The starting design is a helical minibinder of 86 residues, set against a phospholipase domain-containing protein from Asaia, possibly just one domain of it.

Target: MPEHGSLPLQETGQRPSRALPYRFAVSTDADHPDKLSFSNTGKQGVVFRIRQSGHPSQHLTVLAGTSQTWTCASQGNVEIYGPHGFYRLHRPSSNLALELEEDGNKLTFVFSTSRPAEKDVLLIDHYSGEKMTCPLKARSRATETVDLVPSQGWYHVEVKSMSGDVLLAAAGHIENGEPSISDPHMGKTAHR

Starting binder: SEAEAEERVRRVMEAVERGDADQVFRLLIGIPPGDTEFFRLLNERLIAEAERTGSPVAKEVLAFIADNTSRLYPDESRRAFELLAQ

This is the structural model for those sequences.
Amino acid sequence: MPEHGSLPLQETGQRPSRALPYRFAVSTDADHPDKLSFSNTGKQGVVFRIRQSGHPSQHLTVLAGTSQTWTCASQGNVEIYGPHGFYRLHRPSSNLALELEEDGNKLTFVFSTSRPAEKDVLLIDHYSGEKMTCPLKARSRATETVDLVPSQGWYHVEVKSMSGDVLLAAAGHIENGEPSISDPHMGKTAHR
Amino acid sequence: SEAEAEERVRRVMEAVERGDADQVFRLLIGIPPGDTEFFRLLNERLIAEAERTGSPVAKEVLAFIADNTSRLYPDESRRAFELLAQ
């Protein structure tokens, strides 16, 4: 079973056993809750699996350097899966839009809504266990920044109403990693 | 670790056997693409299951993995594509 140790000679000759890190994003617009924007600024094509409750799954290919929009039905949560553990949950009826901004080892969650928010929401960081109140205001935009050093670049957050309903979720890994990915726990040991 | 990879793959394969594609993809959250122990084992188990039963879930997951990781796992992806072309 231990035949898959590291390959100390992996750089001898052409060894195309590693993919470069992907650079992709999925965002929503509070004014168009039925539209999901997929962008791929990386050098490799990306396939997303999109599953909306009540509808069959769909695979969406986004070629390197391109962007696409995908239209969801008005009802049903949308789950989006991508490579590198990428995950998004979008609820069209929530009128809550999300965009992520990466800056070094920090990840900023940018929330927006098309209608006045009556209540704050909770952002729950599943890696740290912390809960943060996200103060949404009339037609408001709010940001929350999470430090990913303790989680070695991994994130998994949920946004819940104060009554506990999940309004959106995001998981993944920041995409600025080294071209060589050699270990199952590279995100865990990126701190090395 | 090898033991962690085997446990994670076992949980994925249980969802495959139930026909629960949504749960399979939820279990993939948080797995780094360079987790060679996990992906090597998962690819082998998915190929075996697709060959044994023709499982649509196993085939869907194989297609997703092969399309996204063919540069990291070229031999496994080739085997998956060959199976899926049948």

Binder helices 2 and 4 lie across the target's strands around Val47, Arg49 and Tyr81, while the loop after helix 2 reaches target His84. All structures and outcomes here are computed, so even plausible binding effects remain unmeasured predictions. Mutations are always in the binder, and each trial is compared with the working design, the best so far.

## Trial 1: positions 22 and 60

The mutations are aspartate 22 to glutamate and glutamate 60 to glycine. Asp22 forms salt bridges with target Arg49 and Arg51; Glu60 pairs with Arg49 and hydrogen-bonds to Ser57 and His59. Predicted binding is greatly diminished, and no reliable pose emerges. Glycine removes a charge and may loosen helix 4, though either mutation could be responsible.

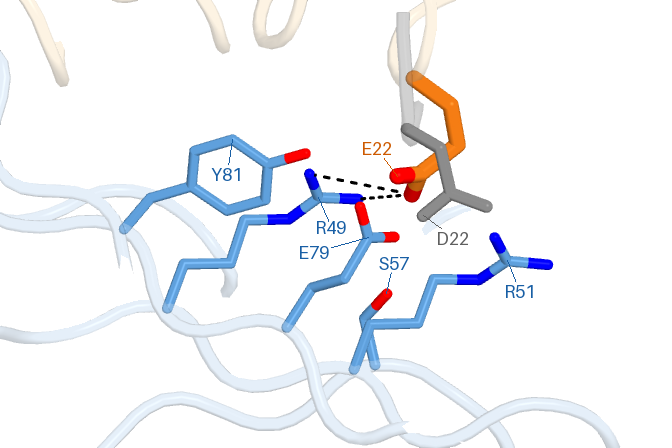
Aspartate 22 to glutamate near target Arg49 and Arg51, with the old side chain gray, the new orange and target residues blue. Here and below, any dashes link polar atoms that lie close in one sampled model; a bond that most other predictions lack is treated as absent in the text.

## Trial 2: positions 35 and 64

Aspartate 35, without a steady contact, goes to serine, and phenylalanine 64 to histidine. Phe64 rests against target Val47, Phe48, Arg49, His59, Tyr81 and Gly82. The variant's modelled affinity is lower. In a shifted pose, His64 keeps only His59, and Ser35 grazes target Asp183. A smaller, polar ring probably fills this patch poorly.

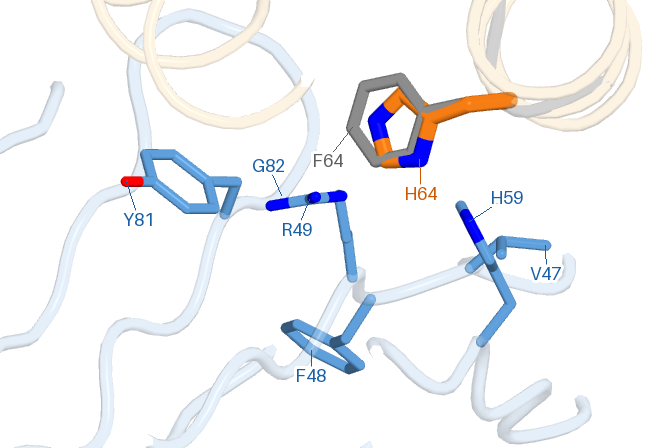
Phenylalanine 64 to histidine near target Val47, His59 and Tyr81, with the old binder laid onto the new pose.

## Trial 3: positions 29 and 43

Isoleucine 29, lying against target Tyr81 and Tyr87, goes to proline, and asparagine 43, off the interface, to methionine. The interface is predicted to bind about as well. Pro29 keeps both tyrosines despite a shifted pose, and Met43 finds no steady partner. A compact nonpolar residue seems sufficient at 29.

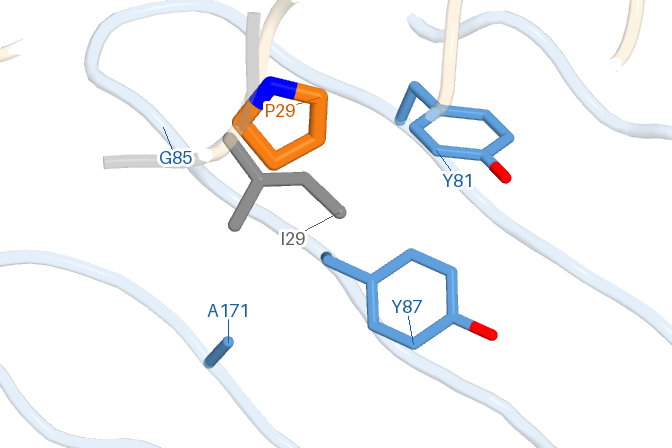
Isoleucine 29 to proline beside target Tyr81 and Tyr87.

## Trial 4: position 25

Phenylalanine 25, which packs against target Arg49 and Tyr81, goes to proline. Computed binding falls sharply, and the binder cannot be placed with confidence. Proline removes the aromatic ring and probably distorts helix 2, since it lacks a backbone hydrogen-bond donor.

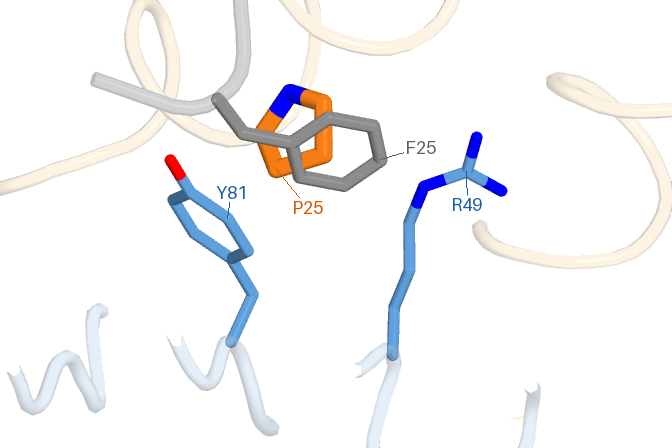
Phenylalanine 25 to proline beside target Arg49 and Tyr81.

## Trial 5: positions 25 and 40

Phenylalanine 25, against target Arg49 and Tyr81, goes to tyrosine, and arginine 40, without a steady partner, to glutamine. Expected affinity is lower. Tyr25 keeps both contacts, but the pose moves and binder Glu60 loses its hydrogen bonds to target Ser57 and His59. The added hydroxyl may fit badly, although Gln40, still off the interface, could contribute indirectly.

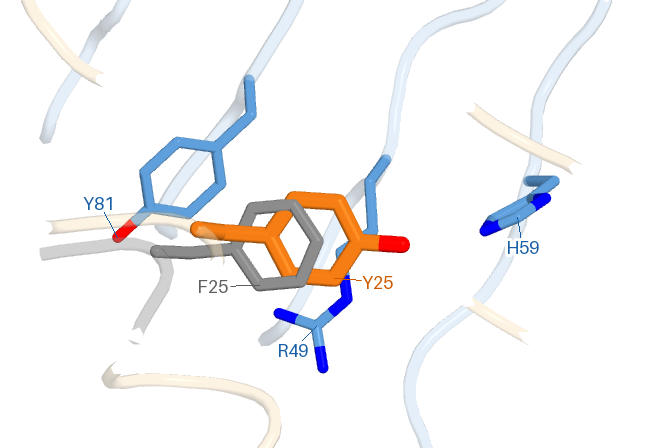
Phenylalanine 25 to tyrosine near target Arg49, His59 and Tyr81.

## Trial 6: positions 29 and 67

Isoleucine 29 goes to tryptophan and aspartate 67 to glutamate. Ile29 touches target Tyr81 and Tyr87, and Asp67 touches Val47. This variant is predicted to bind better and becomes the working design. The pose shifts, and Trp29 extends to target Ala171, Met186 and Gly85, hydrogen-bonding to the glycine's backbone. Glu67 stays on Val47. Broader packing may help, but neither mutation is tested alone.

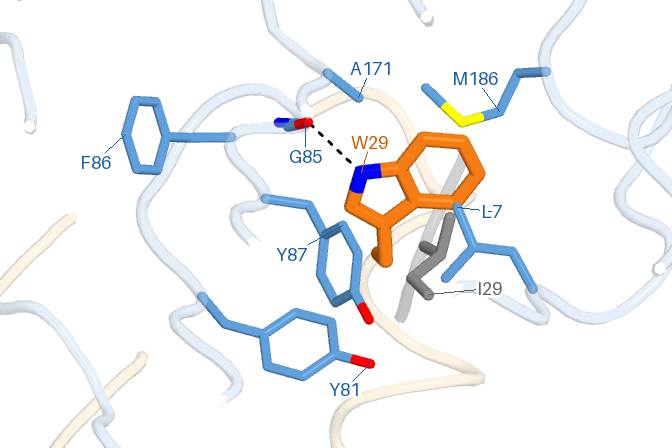
Isoleucine 29 to tryptophan near target Tyr81, Gly85 and Tyr87, with the old binder laid onto the new pose.

## Trial 7: position 32

Proline 32, now against target Ser182, goes to serine. Modelled binding is essentially preserved, so the working design stands. Ser32 only brushes target Leu20, His84 and Ser180, while the shifted binder gains contacts with Tyr22, Lys43 and Gln44. These may offset the lost packing.

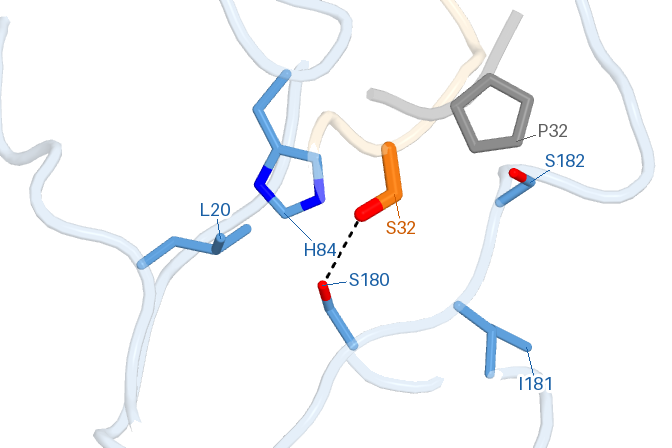
Proline 32 to serine near target Leu20, His84 and Ser182.

## Trial 8: positions 21 and 72

Alanine 21 goes to glutamine and leucine 72 to phenylalanine. The original residues just graze target Arg49 and Leu20, respectively. Predicted affinity is far lower, with no trustworthy pose. Such light contacts do not explain the drop; larger side chains might crowd the interface or the binder's own fold.

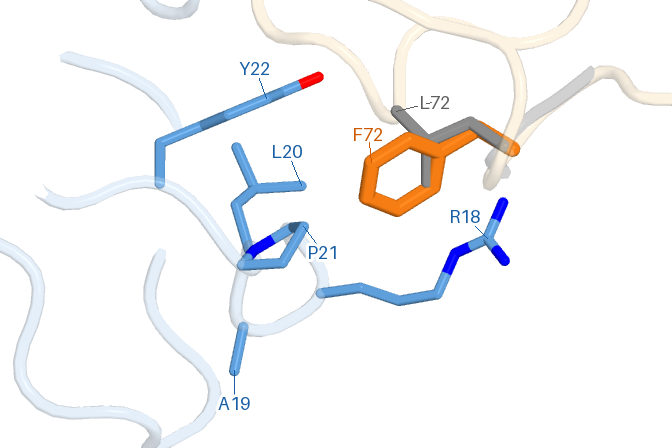
Leucine 72 to phenylalanine near target Leu20 and Pro21, with the variant laid onto the earlier pose.

## Trial 9: position 33

Proline 33, resting on target His84, goes to aspartate. The interface binds better in the model, and the mutation is carried forward. Asp33 hydrogen-bonds to target Tyr22 and to the backbone of His84, and its own backbone also bonds to His84. Aspartate supplies a carboxylate and a backbone NH, both absent from proline, which probably anchor the loop. With the shift in pose, binder Arg26 loses its salt bridge to target Glu79.

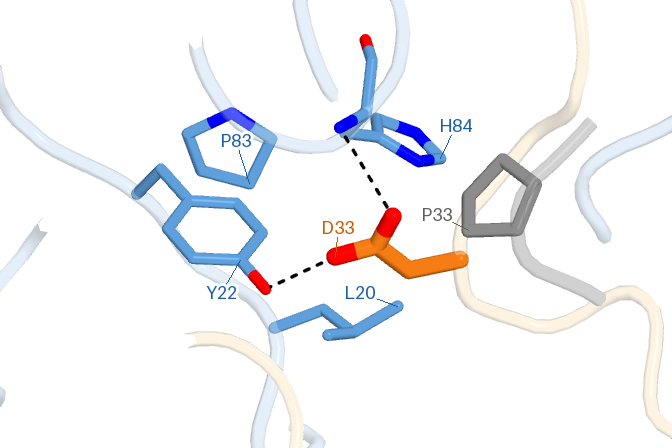
Proline 33 to aspartate beside target Tyr22 and His84.

## Trial 10: positions 25 and 67

Phenylalanine 25, on target Arg49 and Tyr81, and glutamate 67, on target Val47, both go to lysine. Predicted binding is greatly diminished, leaving no dependable pose. Lys25 would replace a ring with a positive charge beside Arg49, a likely penalty, though Lys67 may share the blame.

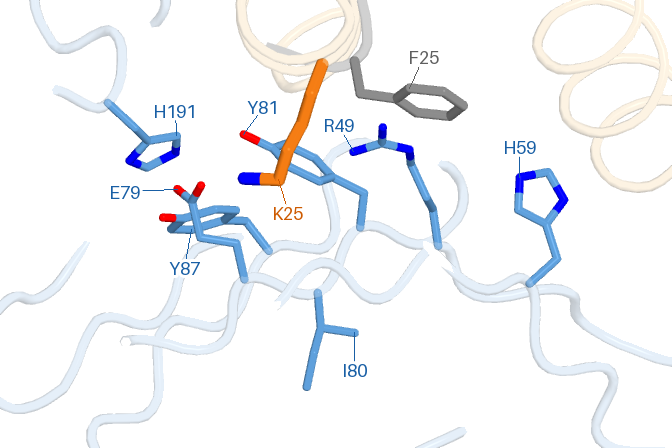
Phenylalanine 25 to lysine near target Arg49 and Tyr81, with the variant laid onto the earlier pose.

## Trial 11: positions 64 and 71

Phenylalanine 64, covering the target patch around Val47 and Tyr81, goes to glutamate, and arginine 71, against target Gln44, to tyrosine. Computed affinity is much lower. Glu64 forms a salt bridge with target Arg49 and touches His59 but abandons the remaining patch, while Tyr71 reaches target Leu20, Pro21 and Tyr22. As with histidine at 64, lost nonpolar packing is the likely cost.

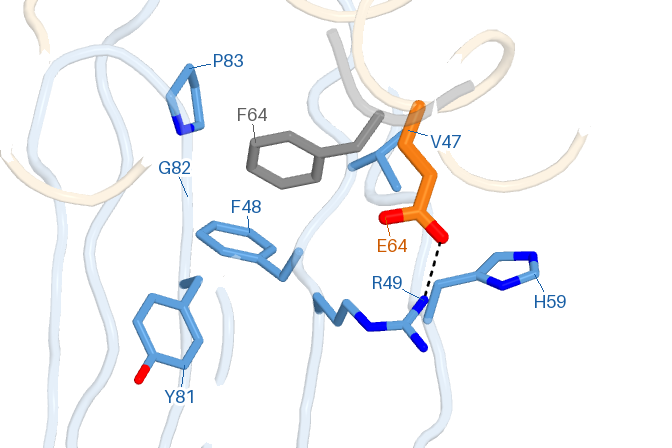
Phenylalanine 64 to glutamate near target Val47, Arg49 and His59.

## Trial 12: positions 31 and 71

Isoleucine 31, lightly touching target Gly85, goes to glycine, and arginine 71, on target Gln44, to glutamine. The variant is expected to bind worse. Gln71 keeps Gln44 and Gly31 skims target His84 and Gly85, but binder Pro32 loses a contact with target Trp154. Glycine may make the loop too flexible, though its effect is not isolated.

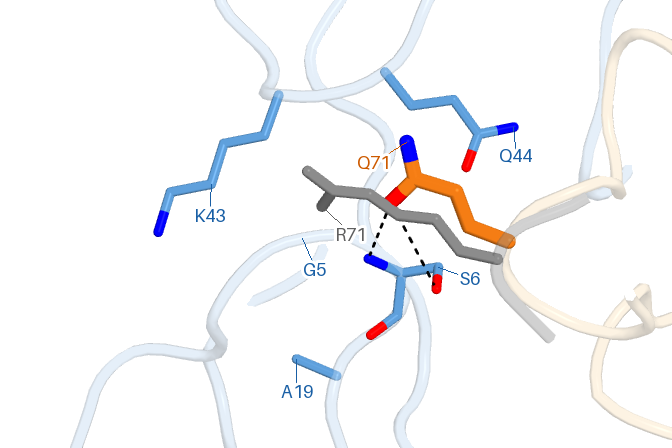
Arginine 71 to glutamine near target Lys43 and Gln44.

## Trial 13: positions 29 and 71

Tryptophan 29 goes back to isoleucine and arginine 71 to tyrosine. Trp29 currently touches target Tyr81, Gly85, Tyr87, His156 and Ala171, and Arg71 touches Gln44. Predicted binding is enhanced, and both mutations enter the working design. Ile29 keeps the two tyrosines, while Tyr71 packs against target Pro21 and Tyr22. In the shifted pose, binder Gly30 and Ile31 form backbone-to-backbone hydrogen bonds with target Gly85, and binder Arg26 regains Glu79. The smaller residue may let the loop settle closer, but the credit cannot be divided.

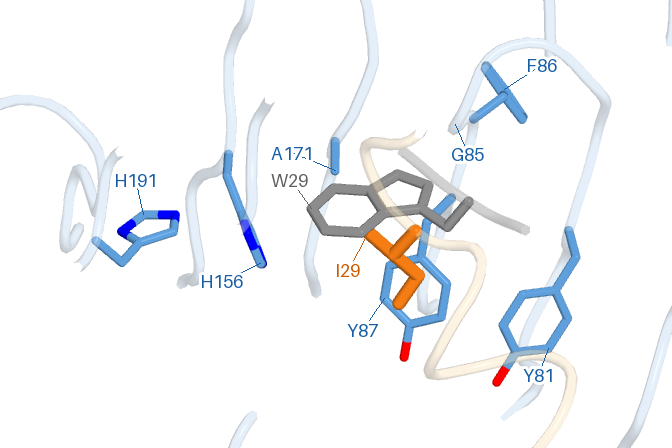
Tryptophan 29 to isoleucine near target Tyr81, Gly85 and Tyr87.

## Trial 14: positions 30 and 31

Glycine 30 goes to glutamate and isoleucine 31 to aspartate. Both original residues bond through their backbones to target Gly85. Modelled affinity is far lower. Neither new residue holds a steady contact, and binder Asp33 loses its hydrogen bonds to target His84. Adjacent negative charges, or the loss of glycine's backbone freedom, probably reshape the loop.

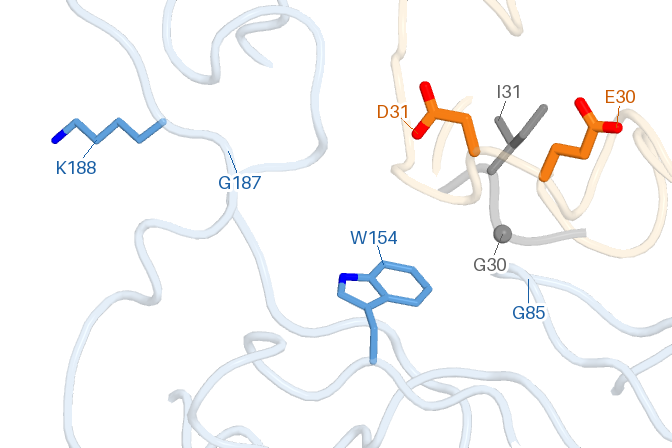
Glycine 30 to glutamate and isoleucine 31 to aspartate near target Gly85 and Trp154.

## Trial 15: positions 22 and 29

Aspartate 22, paired with target Arg49 and Arg51, goes to asparagine, and isoleucine 29, on target Tyr81 and Tyr87, to valine. The interface is predicted to bind much the same, and the working design is unchanged. Asn22 hydrogen-bonds to Arg49 and rests on Arg51, while Val29 keeps both tyrosines. A neutral polar group apparently can stand in for the charge.

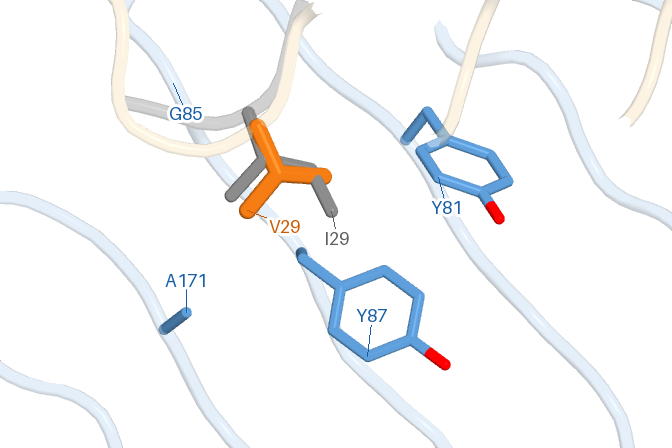
Isoleucine 29 to valine beside target Tyr81 and Tyr87.

## Trial 16: positions 31 and 33

Isoleucine 31 goes to tryptophan and aspartate 33 to histidine. Ile31 bonds to the backbone of target Gly85, and Asp33 to target Tyr22 and His84. Computed binding drops steeply. The bonds to Gly85 and His84 survive, but the pose shifts, the Tyr22 bond disappears and binder Pro32 leaves target Met186. Two bulky rings may strain the loop, although the contacts only partly explain so large a loss.

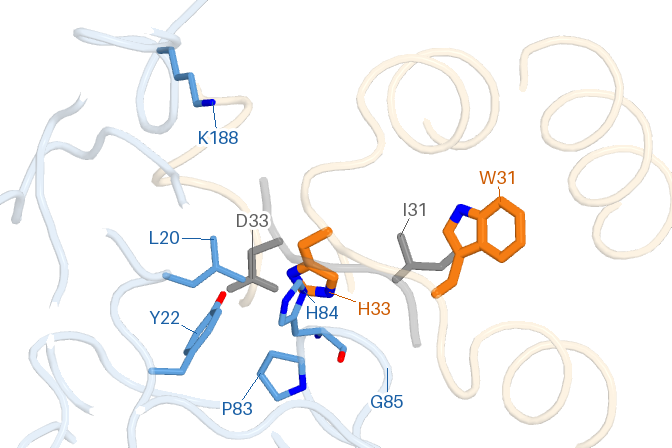
Isoleucine 31 to tryptophan and aspartate 33 to histidine near target Tyr22, His84 and Gly85.

## What the predictions favor

The best design overall is that of trial 13: SEAEAEERVRRVMEAVERGDADQVFRLLIGIPDGDTEFFRLLNERLIAEAERTGSPVAKEVLAFIAENTSYLYPDESRRAFELLAQ

It differs from the start by proline 33 to aspartate, aspartate 67 to glutamate and arginine 71 to tyrosine. Its modelled interface is confident, and its predicted binding is far better.

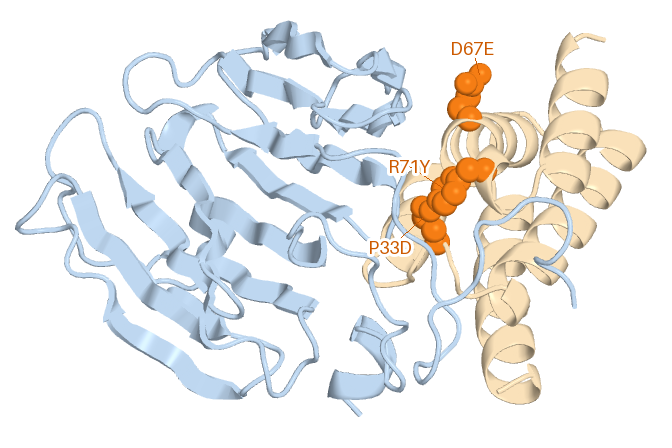
The final complex, with the target pale blue, the binder pale orange and the side chains changed from the start as orange spheres.

The predictions favor phenylalanines at binder positions 25 and 64, packed around target Val47, Arg49 and Tyr81. Acidic residues at 22 and 60 complement the target's arginines, though asparagine appears acceptable at 22. Position 29 takes various nonpolar side chains against target Tyr81 and Tyr87. The loop does best with Gly30 and Ile31 bonding to the backbone of target Gly85, and with Asp33, the only improvement isolated, engaging target Tyr22 and His84. Glu67 on target Val47 and Tyr71 on target Pro21 and Tyr22 complete the favored arrangement.

The predictions argue against proline at 25 and, less certainly because mutations came in pairs, against polar or charged replacements for either phenylalanine, glycine at 60, added bulk at 21 and 72, and acids at 30 and 31 or large rings at 31 and 33.